# Replacements in a minibinder against a Methanothrix DUF2958 protein

The target is a DUF2958 domain-containing protein from the archaeon Methanothrix, and the sequence used here may be just one domain of it.

Target sequence: MSRRFSDLTAKELARLPSLCFDHSRIGEEIIHLHLFNDEKMHWYIAEWGPINKRFFGFYLNKADGIASGFCGLDDILVYERRGTSWTPMVDEDWRPVVAREIPILVEYIKLMIIQPDLT

The site combines a stretch of β-strand, the loop leading into it and nearby helices. The binder is a 76-residue miniprotein.

Starting binder sequence: QPPDEVAFAKILYTSEGTPYLHVRTKDMNTFYNARIEDGKLYVRNRGREVVLDEEEVERIGRVYFNPKLGRIRLVQ

Co-folded model of the target and the binder:
Amino acid sequence: MSRRFSDLTAKELARLPSLCFDHSRIGEEIIHLHLFNDEKMHWYIAEWGPINKRFFGFYLNKADGIASGFCGLDDILVYERRGTSWTPMVDEDWRPVVAREIPILVEYIKLMIIQPDLT
Amino acid sequence: QPPDEVAFAKILYTSEGTPYLHVRTKDMNTFYNARIEDGKLYVRNRGREVVLDEEEVERIGRVYFNPKLGRIRLVQ
Repeated sequence: MSRRFSDLTAKELARLPSLCFDHSRIGEEIIHLHLFNDEKMHWYIAEWGPINKRFFGFYLNKADGIASGFCGLDDILVYERRGTSWTPMVDEDWRPVVAREIPILVEYIKLMIIQPDLT
Repeated sequence: QPPDEVAFAKILYTSEGTPYLHVRTKDMNTFYNARIEDGKLYVRNRGREVVLDEEEVERIGRVYFNPKLGRIRLVQ
């Protein structure tokens, strides 16, 4: 049984690693938190910053595409207001795994490595 | 709050020829699902398809704001 993302406590979020200084090795992040909804959206979260309330991770909507970077807590919470099928749910069976080993992320990570647009 | 400024946008292809629109903002890299038909790029964004013609595709390279894509939302 999965809890809603909004039911995670500040103490639980604090167990995530802090935001890293450097993400130049995309795909080597360890994913500690996986969220999903019935609309086939996925959040693969590696890091949490409590001061700015931001995550670092990989974000997938199969219909629209995939993204990586910093995502605000409120940018995830907004989906609860969109409807029950949109509500982000916690994957309670998730175990930490490196991003490049998650099959749905592999092709995206390859694209990021081939196109290293460092700014 | 969605990012306001696009650093760049470009069309990328996988080794199998699948097109994506790559958009870089300050905080995010986004690869939008795309298809090309008759020289036009069709980009999926927020459950809608946005069409860019061939001339717009050629000019999209440095886009701080693109009216057809609107304010780009990377995750909500």

The binder's third strand and its flanking residues run alongside target residues Asp64 to Phe70, joined by backbone hydrogen bonds. Its first two strands reach toward the target's Leu111, Gln115 and Asp117.

All structures, and all verdicts on binding, are computed rather than measured. Each mutant is made from and compared with the current lead, meaning the best design so far.

## T30V and N33R

On a quick pass, T30V with N33R seems to hurt predicted binding. In the starting binder, Thr30 rests against target Ala67. Binder Asn33 hydrogen-bonds to the backbone of target Lys62 and Ala63, and pairs its own backbone with that of Asp64.

The mutant cannot be placed reliably on the target, so its contacts are unknown. Arginine may be too long to reproduce asparagine's hydrogen bonds, but the two replacements cannot be judged separately. Neither is kept.

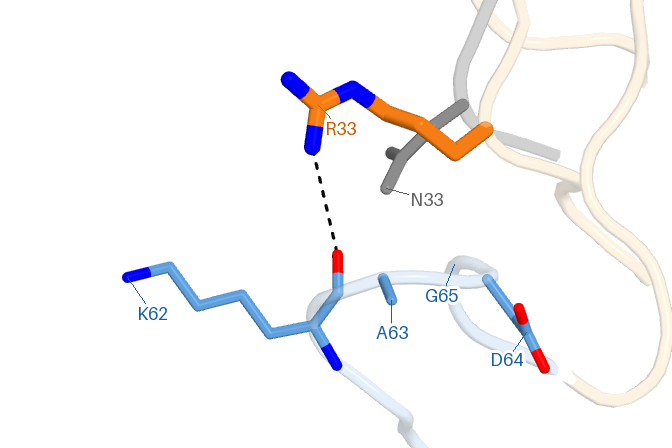
N33R, with the old side chain in gray, the new one in orange and target residues Lys62, Ala63, Asp64 and Gly65 in blue. Only one of the repeated predictions is pictured each time, with dashes for its possible hydrogen bonds; some don't hold up in repeat predictions, and the text doesn't count them.

## H22K

As long as H22K is included, the binder is expected to fall far short of the current lead. Binder His22, on the second strand, has no lasting contact with the target, and the lysine mutant yields no trustworthy bound structure. The contacts therefore leave this large drop unexplained. Histidine stays.

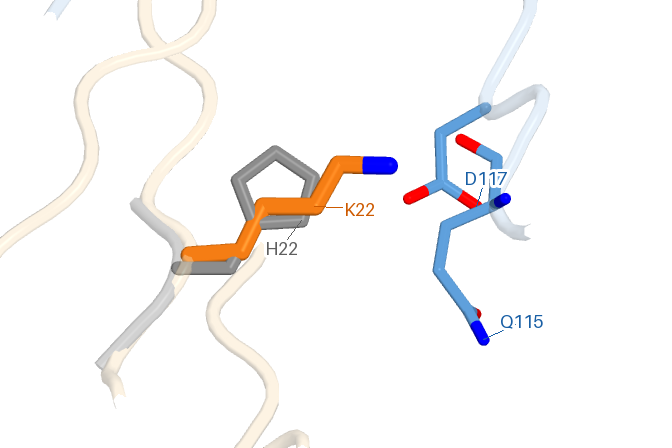
H22K, with the mutant laid onto the earlier design's pose, near target Gln115 and Asp117.

## F8R

The F8R mutant shows better predicted binding. On the binder's first strand, Phe8 lies against target Asp117, whereas Arg8 finds no consistent partner. Elsewhere, a salt bridge appears between binder Lys68 and target Asp75.

A positive side chain may suit the surroundings of an aspartate better than a hydrophobic ring does, or the benefit may come indirectly through the new bridge. This mutant becomes the current lead.

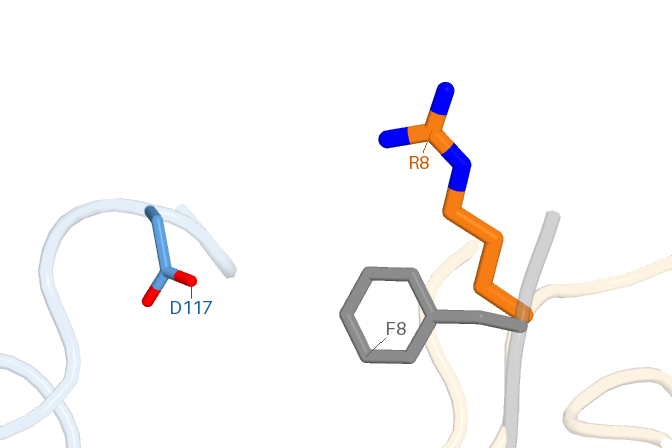
F8R beside target Asp117.

## S15D and K68N

Predicted binding after S15D and K68N is, tentatively, reduced. Both positions lie in binder loops. Ser15 only grazes target Glu107, and Asp15 loses even that, while Asn68 gives up the salt bridge to target Asp75. Binder Tyr20 gains a hydrogen bond to target Glu107, but binder Asp27 stops packing against target Phe70.

Removing a charge pair could be costly, as could bringing an acid near a glutamate. Both replacements are dropped.

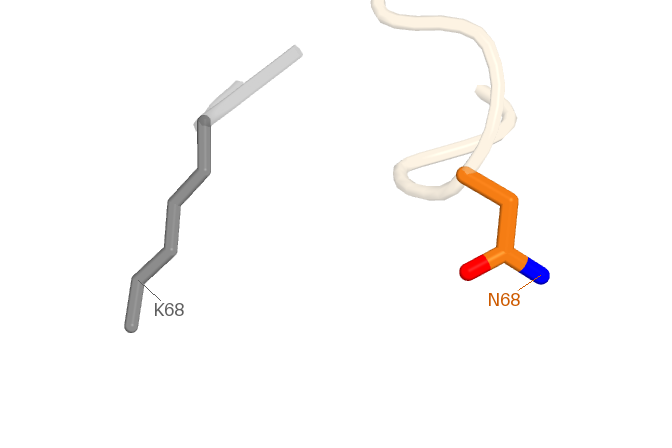
K68N, with the old binder laid onto the new pose and no target residue near enough to draw.

## N33D

A first look at N33D suggests that it badly hurts predicted binding. Binder Asn33 hydrogen-bonds to the backbone of the target loop at Lys62 and Ala63. With aspartate there, no dependable arrangement of the complex emerges.

The two side chains are almost the same shape, which points to chemistry as the cause. Asparagine can donate hydrogen bonds to backbone carbonyls, while a charged aspartate cannot, and it may also be repelled by target Asp64. The current lead keeps asparagine.

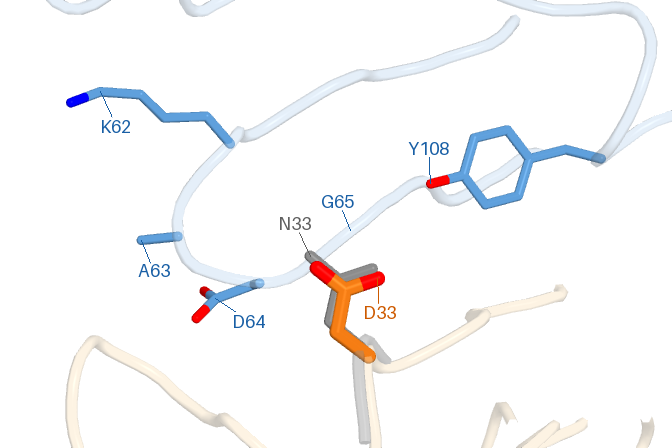
N33D with target residues Lys62 to Gly65 and Tyr108.

## G47K

With G47K included, the binder is expected to track the current lead closely. The backbone of binder Gly47, in a loop, hydrogen-bonds to target Asp64, while Lys47 makes no persistent contact. That bond appears dispensable, but the replacement offers no advantage and is not kept.

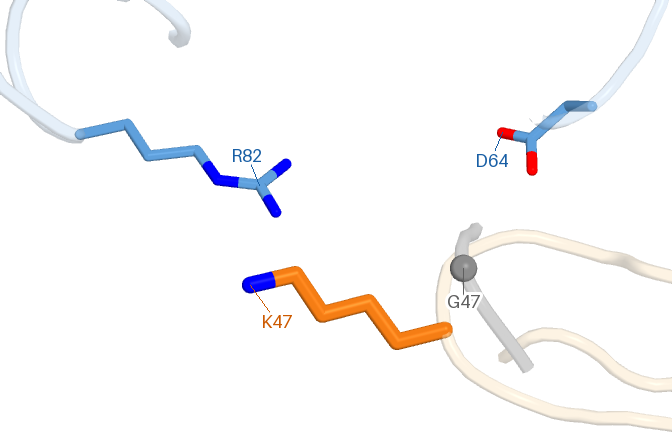
G47K near target Asp64 and Arg82.

## R46K

The R46K mutant shows essentially unchanged binding in the prediction. Binder Arg46 makes a backbone hydrogen bond to target Asp64 and sits close to another positive residue, target Arg82. Lys46 preserves the bond. It avoids the close approach in this model but is still positive, which may be why little changes. Arginine is retained.

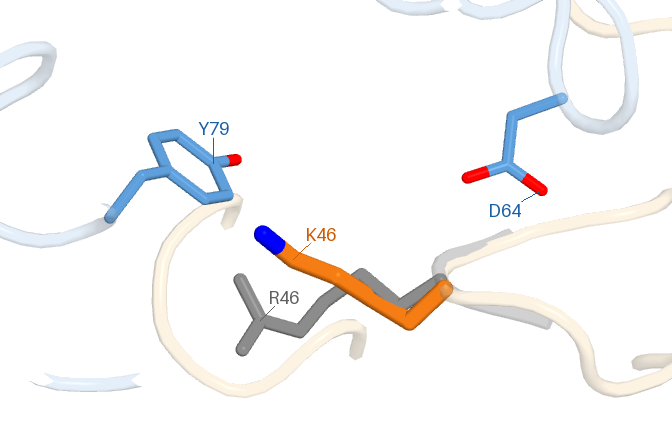
R46K near target Asp64 and Tyr79.

## T30Y and F31M

After T30Y and F31M, binding is greatly improved, at least as computed. Both sit on the binder's third strand, and both keep their partners. Tyr30 lies on target Ala67 as threonine does. Met31, like phenylalanine, pairs its backbone with target Ile66 and nestles against target Tyr108, Leu111 and Met112. The bond from binder Gly47 to target Asp64 disappears.

Neighboring side chains on a strand point in opposite directions, so these two meet different surfaces. Tyrosine may cover the small alanine more fully, and flexible methionine may fit the helical patch better than a rigid ring. Neither can be credited alone, and both join F8R in the current lead.

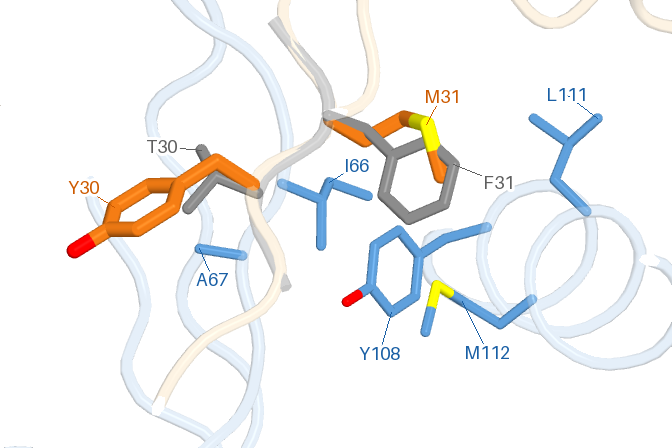
F31M and T30Y with target Ile66, Ala67, Tyr108, Leu111 and Met112.

## M28I

At first pass, M28I seems to weaken predicted binding. Binder Met28 stretches across target Tyr59, Ser68, Gly69 and Phe70, while Ile28 reaches only Phe70. Isoleucine is also hydrophobic, but it is shorter and branches near the backbone, so it probably cannot span this surface. Methionine stays.

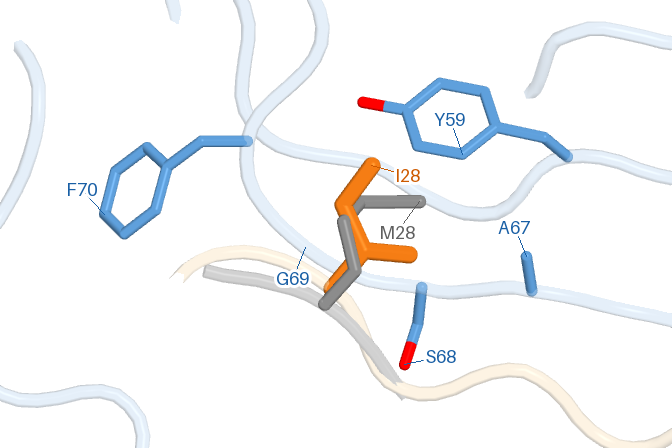
M28I with target Tyr59 and Ala67 to Phe70.

## M28Y

As long as it carries M28Y, the binder is predicted to underperform the current lead by a wide margin. Tyr28 keeps methionine's contacts with target Tyr59, Gly69 and Phe70, trades Ser68 for Cys71, and hydrogen-bonds to the Phe70 backbone. Meanwhile, binder Tyr20 loses contact with target Leu111.

The rigid ring may fit only by shifting the binder, so a new hydrogen bond need not mean a better interface. The replacement is dropped.

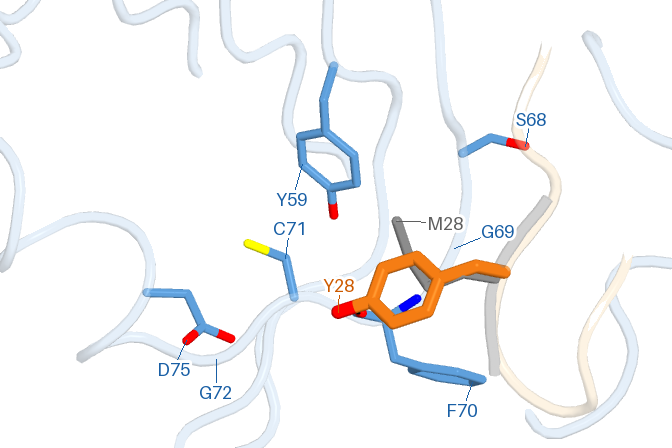
M28Y with target Tyr59, Ser68 to Gly72 and Asp75.

## K10E and N33Y

The mutant with K10E and N33Y shows much poorer predicted binding. In the current lead, binder Lys10 hydrogen-bonds to target Gln115 and leans on Leu118, whereas Glu10 merely brushes Gln115. Binder Tyr33 keeps the backbone pairing with target Asp64 and lies along Ala63 to Gly65, but lacks asparagine's hydrogen bonds to the loop.

New contacts arise from binder Tyr20, Asn29 and Arg44 to target Glu107, Tyr108 and Ala63, respectively, and binder Arg46 is no longer near target Arg82. These apparently do not compensate. Either replacement could be responsible, and neither is kept.

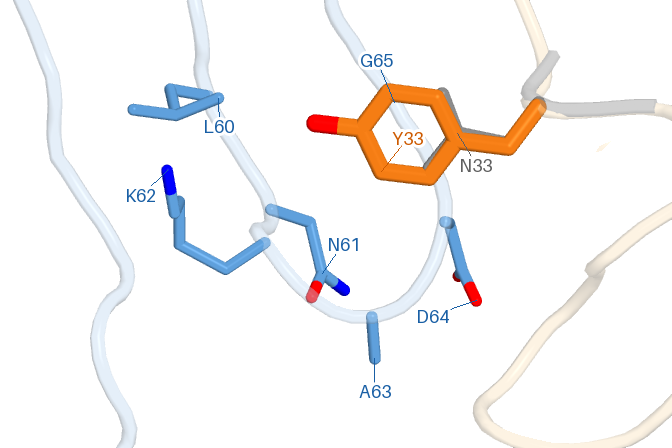
N33Y alongside target residues Leu60 to Gly65.

## N29H

Modelled binding after N29H is, tentatively, unchanged. Binder Asn29 and His29 both pair with the backbone of target Ser68 and touch Met112. Strand pairing uses main-chain atoms, which may explain the tolerance. The current lead stands.

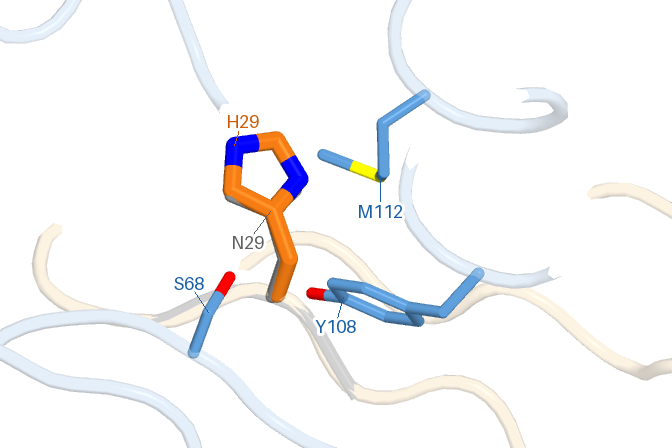
N29H with target Ser68, Tyr108 and Met112.

## Y32W and R44E

On a quick reading, Y32W with R44E seems to lower predicted binding. Binder Tyr32 only skims target Asp64, while Trp32 presses against it and hydrogen-bonds to its backbone. On the binder's fifth strand, Glu44 is as loosely associated with target Ala63 and Asp64 as Arg44 is.

Binder Asn33, though not replaced, loses its hydrogen bonds to target Lys62, Ala63 and Asp64. The bulky tryptophan may displace its neighbor, or the glutamate may repel the target's aspartate. Both are dropped.

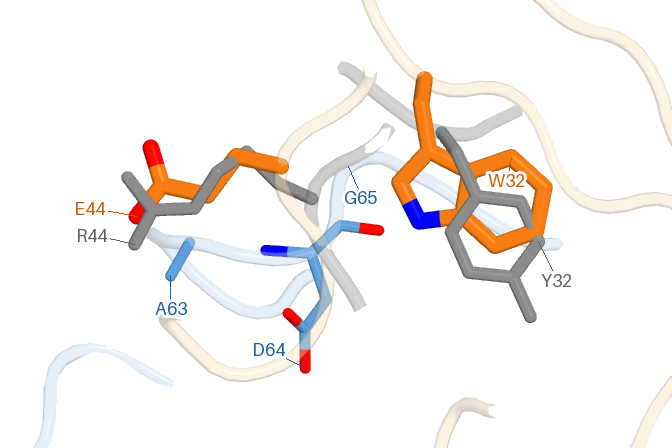
Y32W and R44E near target Ala63, Asp64 and Gly65.

## R46N

With R46N in place, the binder is expected to outbind the current lead. Binder Asn46 keeps the backbone hydrogen bond to target Asp64 and removes the positive charge beside target Arg82, although binder Asn33 loses its bond to target Ala63.

Relief of repulsion is a plausible reason, and it fits the neutral result of R46K, which preserves the charge. R46N is carried forward.

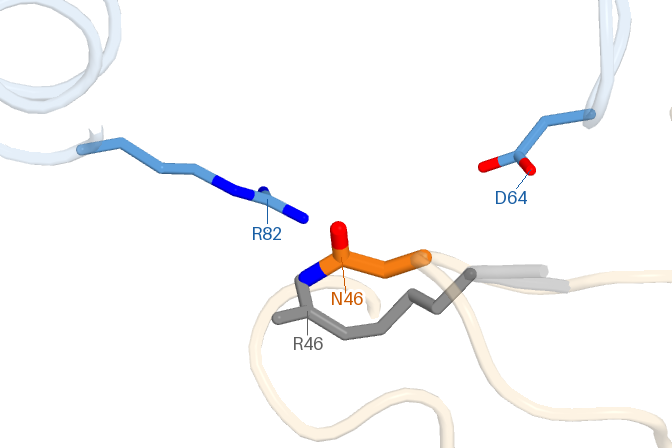
R46N near target Asp64 and Arg82.

## R24Q and N46K

The mutant with R24Q and N46K shows poorer computed binding. On the binder's second strand, Arg24 hardly reaches target Leu118 and Thr119, whereas Gln24 sits against Leu118 and hydrogen-bonds to its backbone. Binder Lys46 keeps the bond to target Asp64 and adds one to Tyr79, and binder Asn33 regains its bond to target Ala63.

However, lysine returns a positive charge to the vicinity of target Arg82. That may outweigh the added bonds, though a cost from R24Q cannot be excluded. Neither is kept.

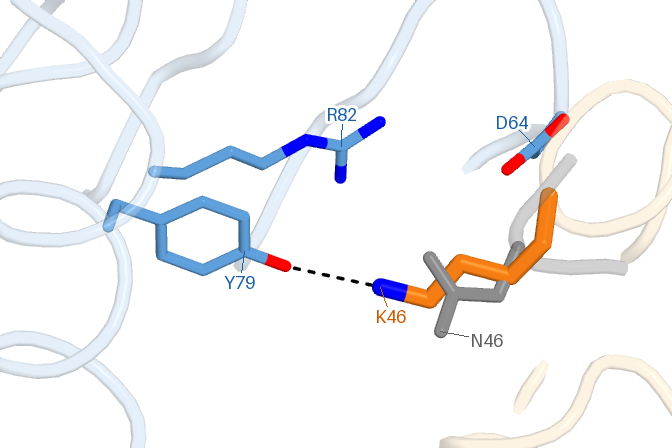
N46K with target Asp64, Tyr79 and Arg82.

## D27F and M28W

After D27F and M28W, predicted binding is sharply reduced. In a binder loop, Phe27 retains aspartate's backbone pairing and packing with target Phe70 but cannot form its salt bridge to target Arg54. Binder Trp28 touches everything methionine does, plus target Ala67 and Cys71. The lost bridge, the bulky ring or both may account for the drop, and the pair is discarded.

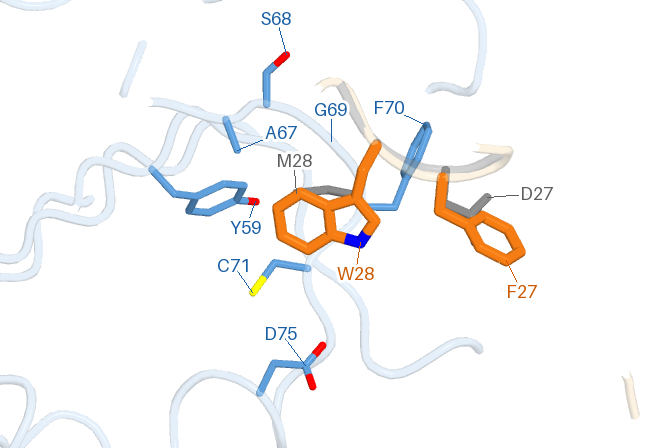
M28W and D27F with target Tyr59, Ala67 to Cys71 and Asp75.

## What this target wants from a binder

The best design overall carries F8R, T30Y, F31M and R46N. It is predicted to bind far better than the starting binder, and its interface is modelled with confidence.

Final binder sequence: QPPDEVARAKILYTSEGTPYLHVRTKDMNYMYNARIEDGKLYVRNNGREVVLDEEEVERIGRVYFNPKLGRIRLVQ

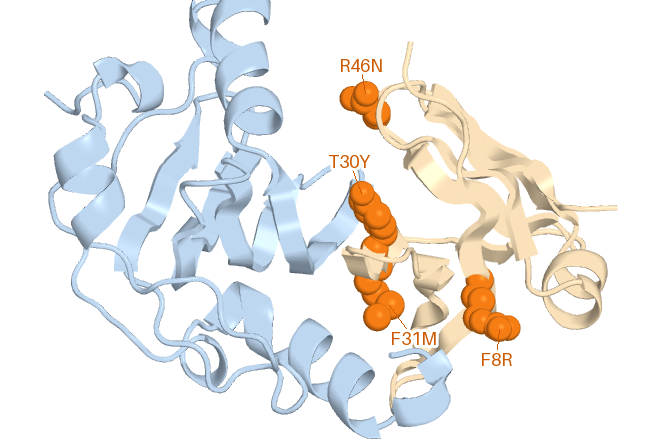
The whole final complex, with the target in pale blue, the binder in pale orange and side chains that differ from the start as orange spheres.

The predictions favor an interface built on binder residues 27 to 33, paired backbone to backbone with the target's strand. Position 28 does best with long, flexible methionine across target Tyr59 and Ser68 to Phe70. Binder Tyr30 and Met31 are favored as a pair, covering target Ala67 and the hydrophobic patch of Tyr108, Leu111 and Met112. Position 33 appears to need a small, neutral hydrogen-bond donor such as asparagine.

Around this core, the favored design has arginine at position 8, neutral Asn46 near target Arg82, and salt bridges from binder Asp27 and Lys68 to target Arg54 and Asp75, though neither bridge is tested alone. Binder positions 29 and 47 tolerate the replacements tried.

On the binder, the predictions argue against lysine at 22, branched or aromatic side chains at 28, positive charge at 46, and an acid at 33 or nearby changes that pull Asn33 off the target's loop.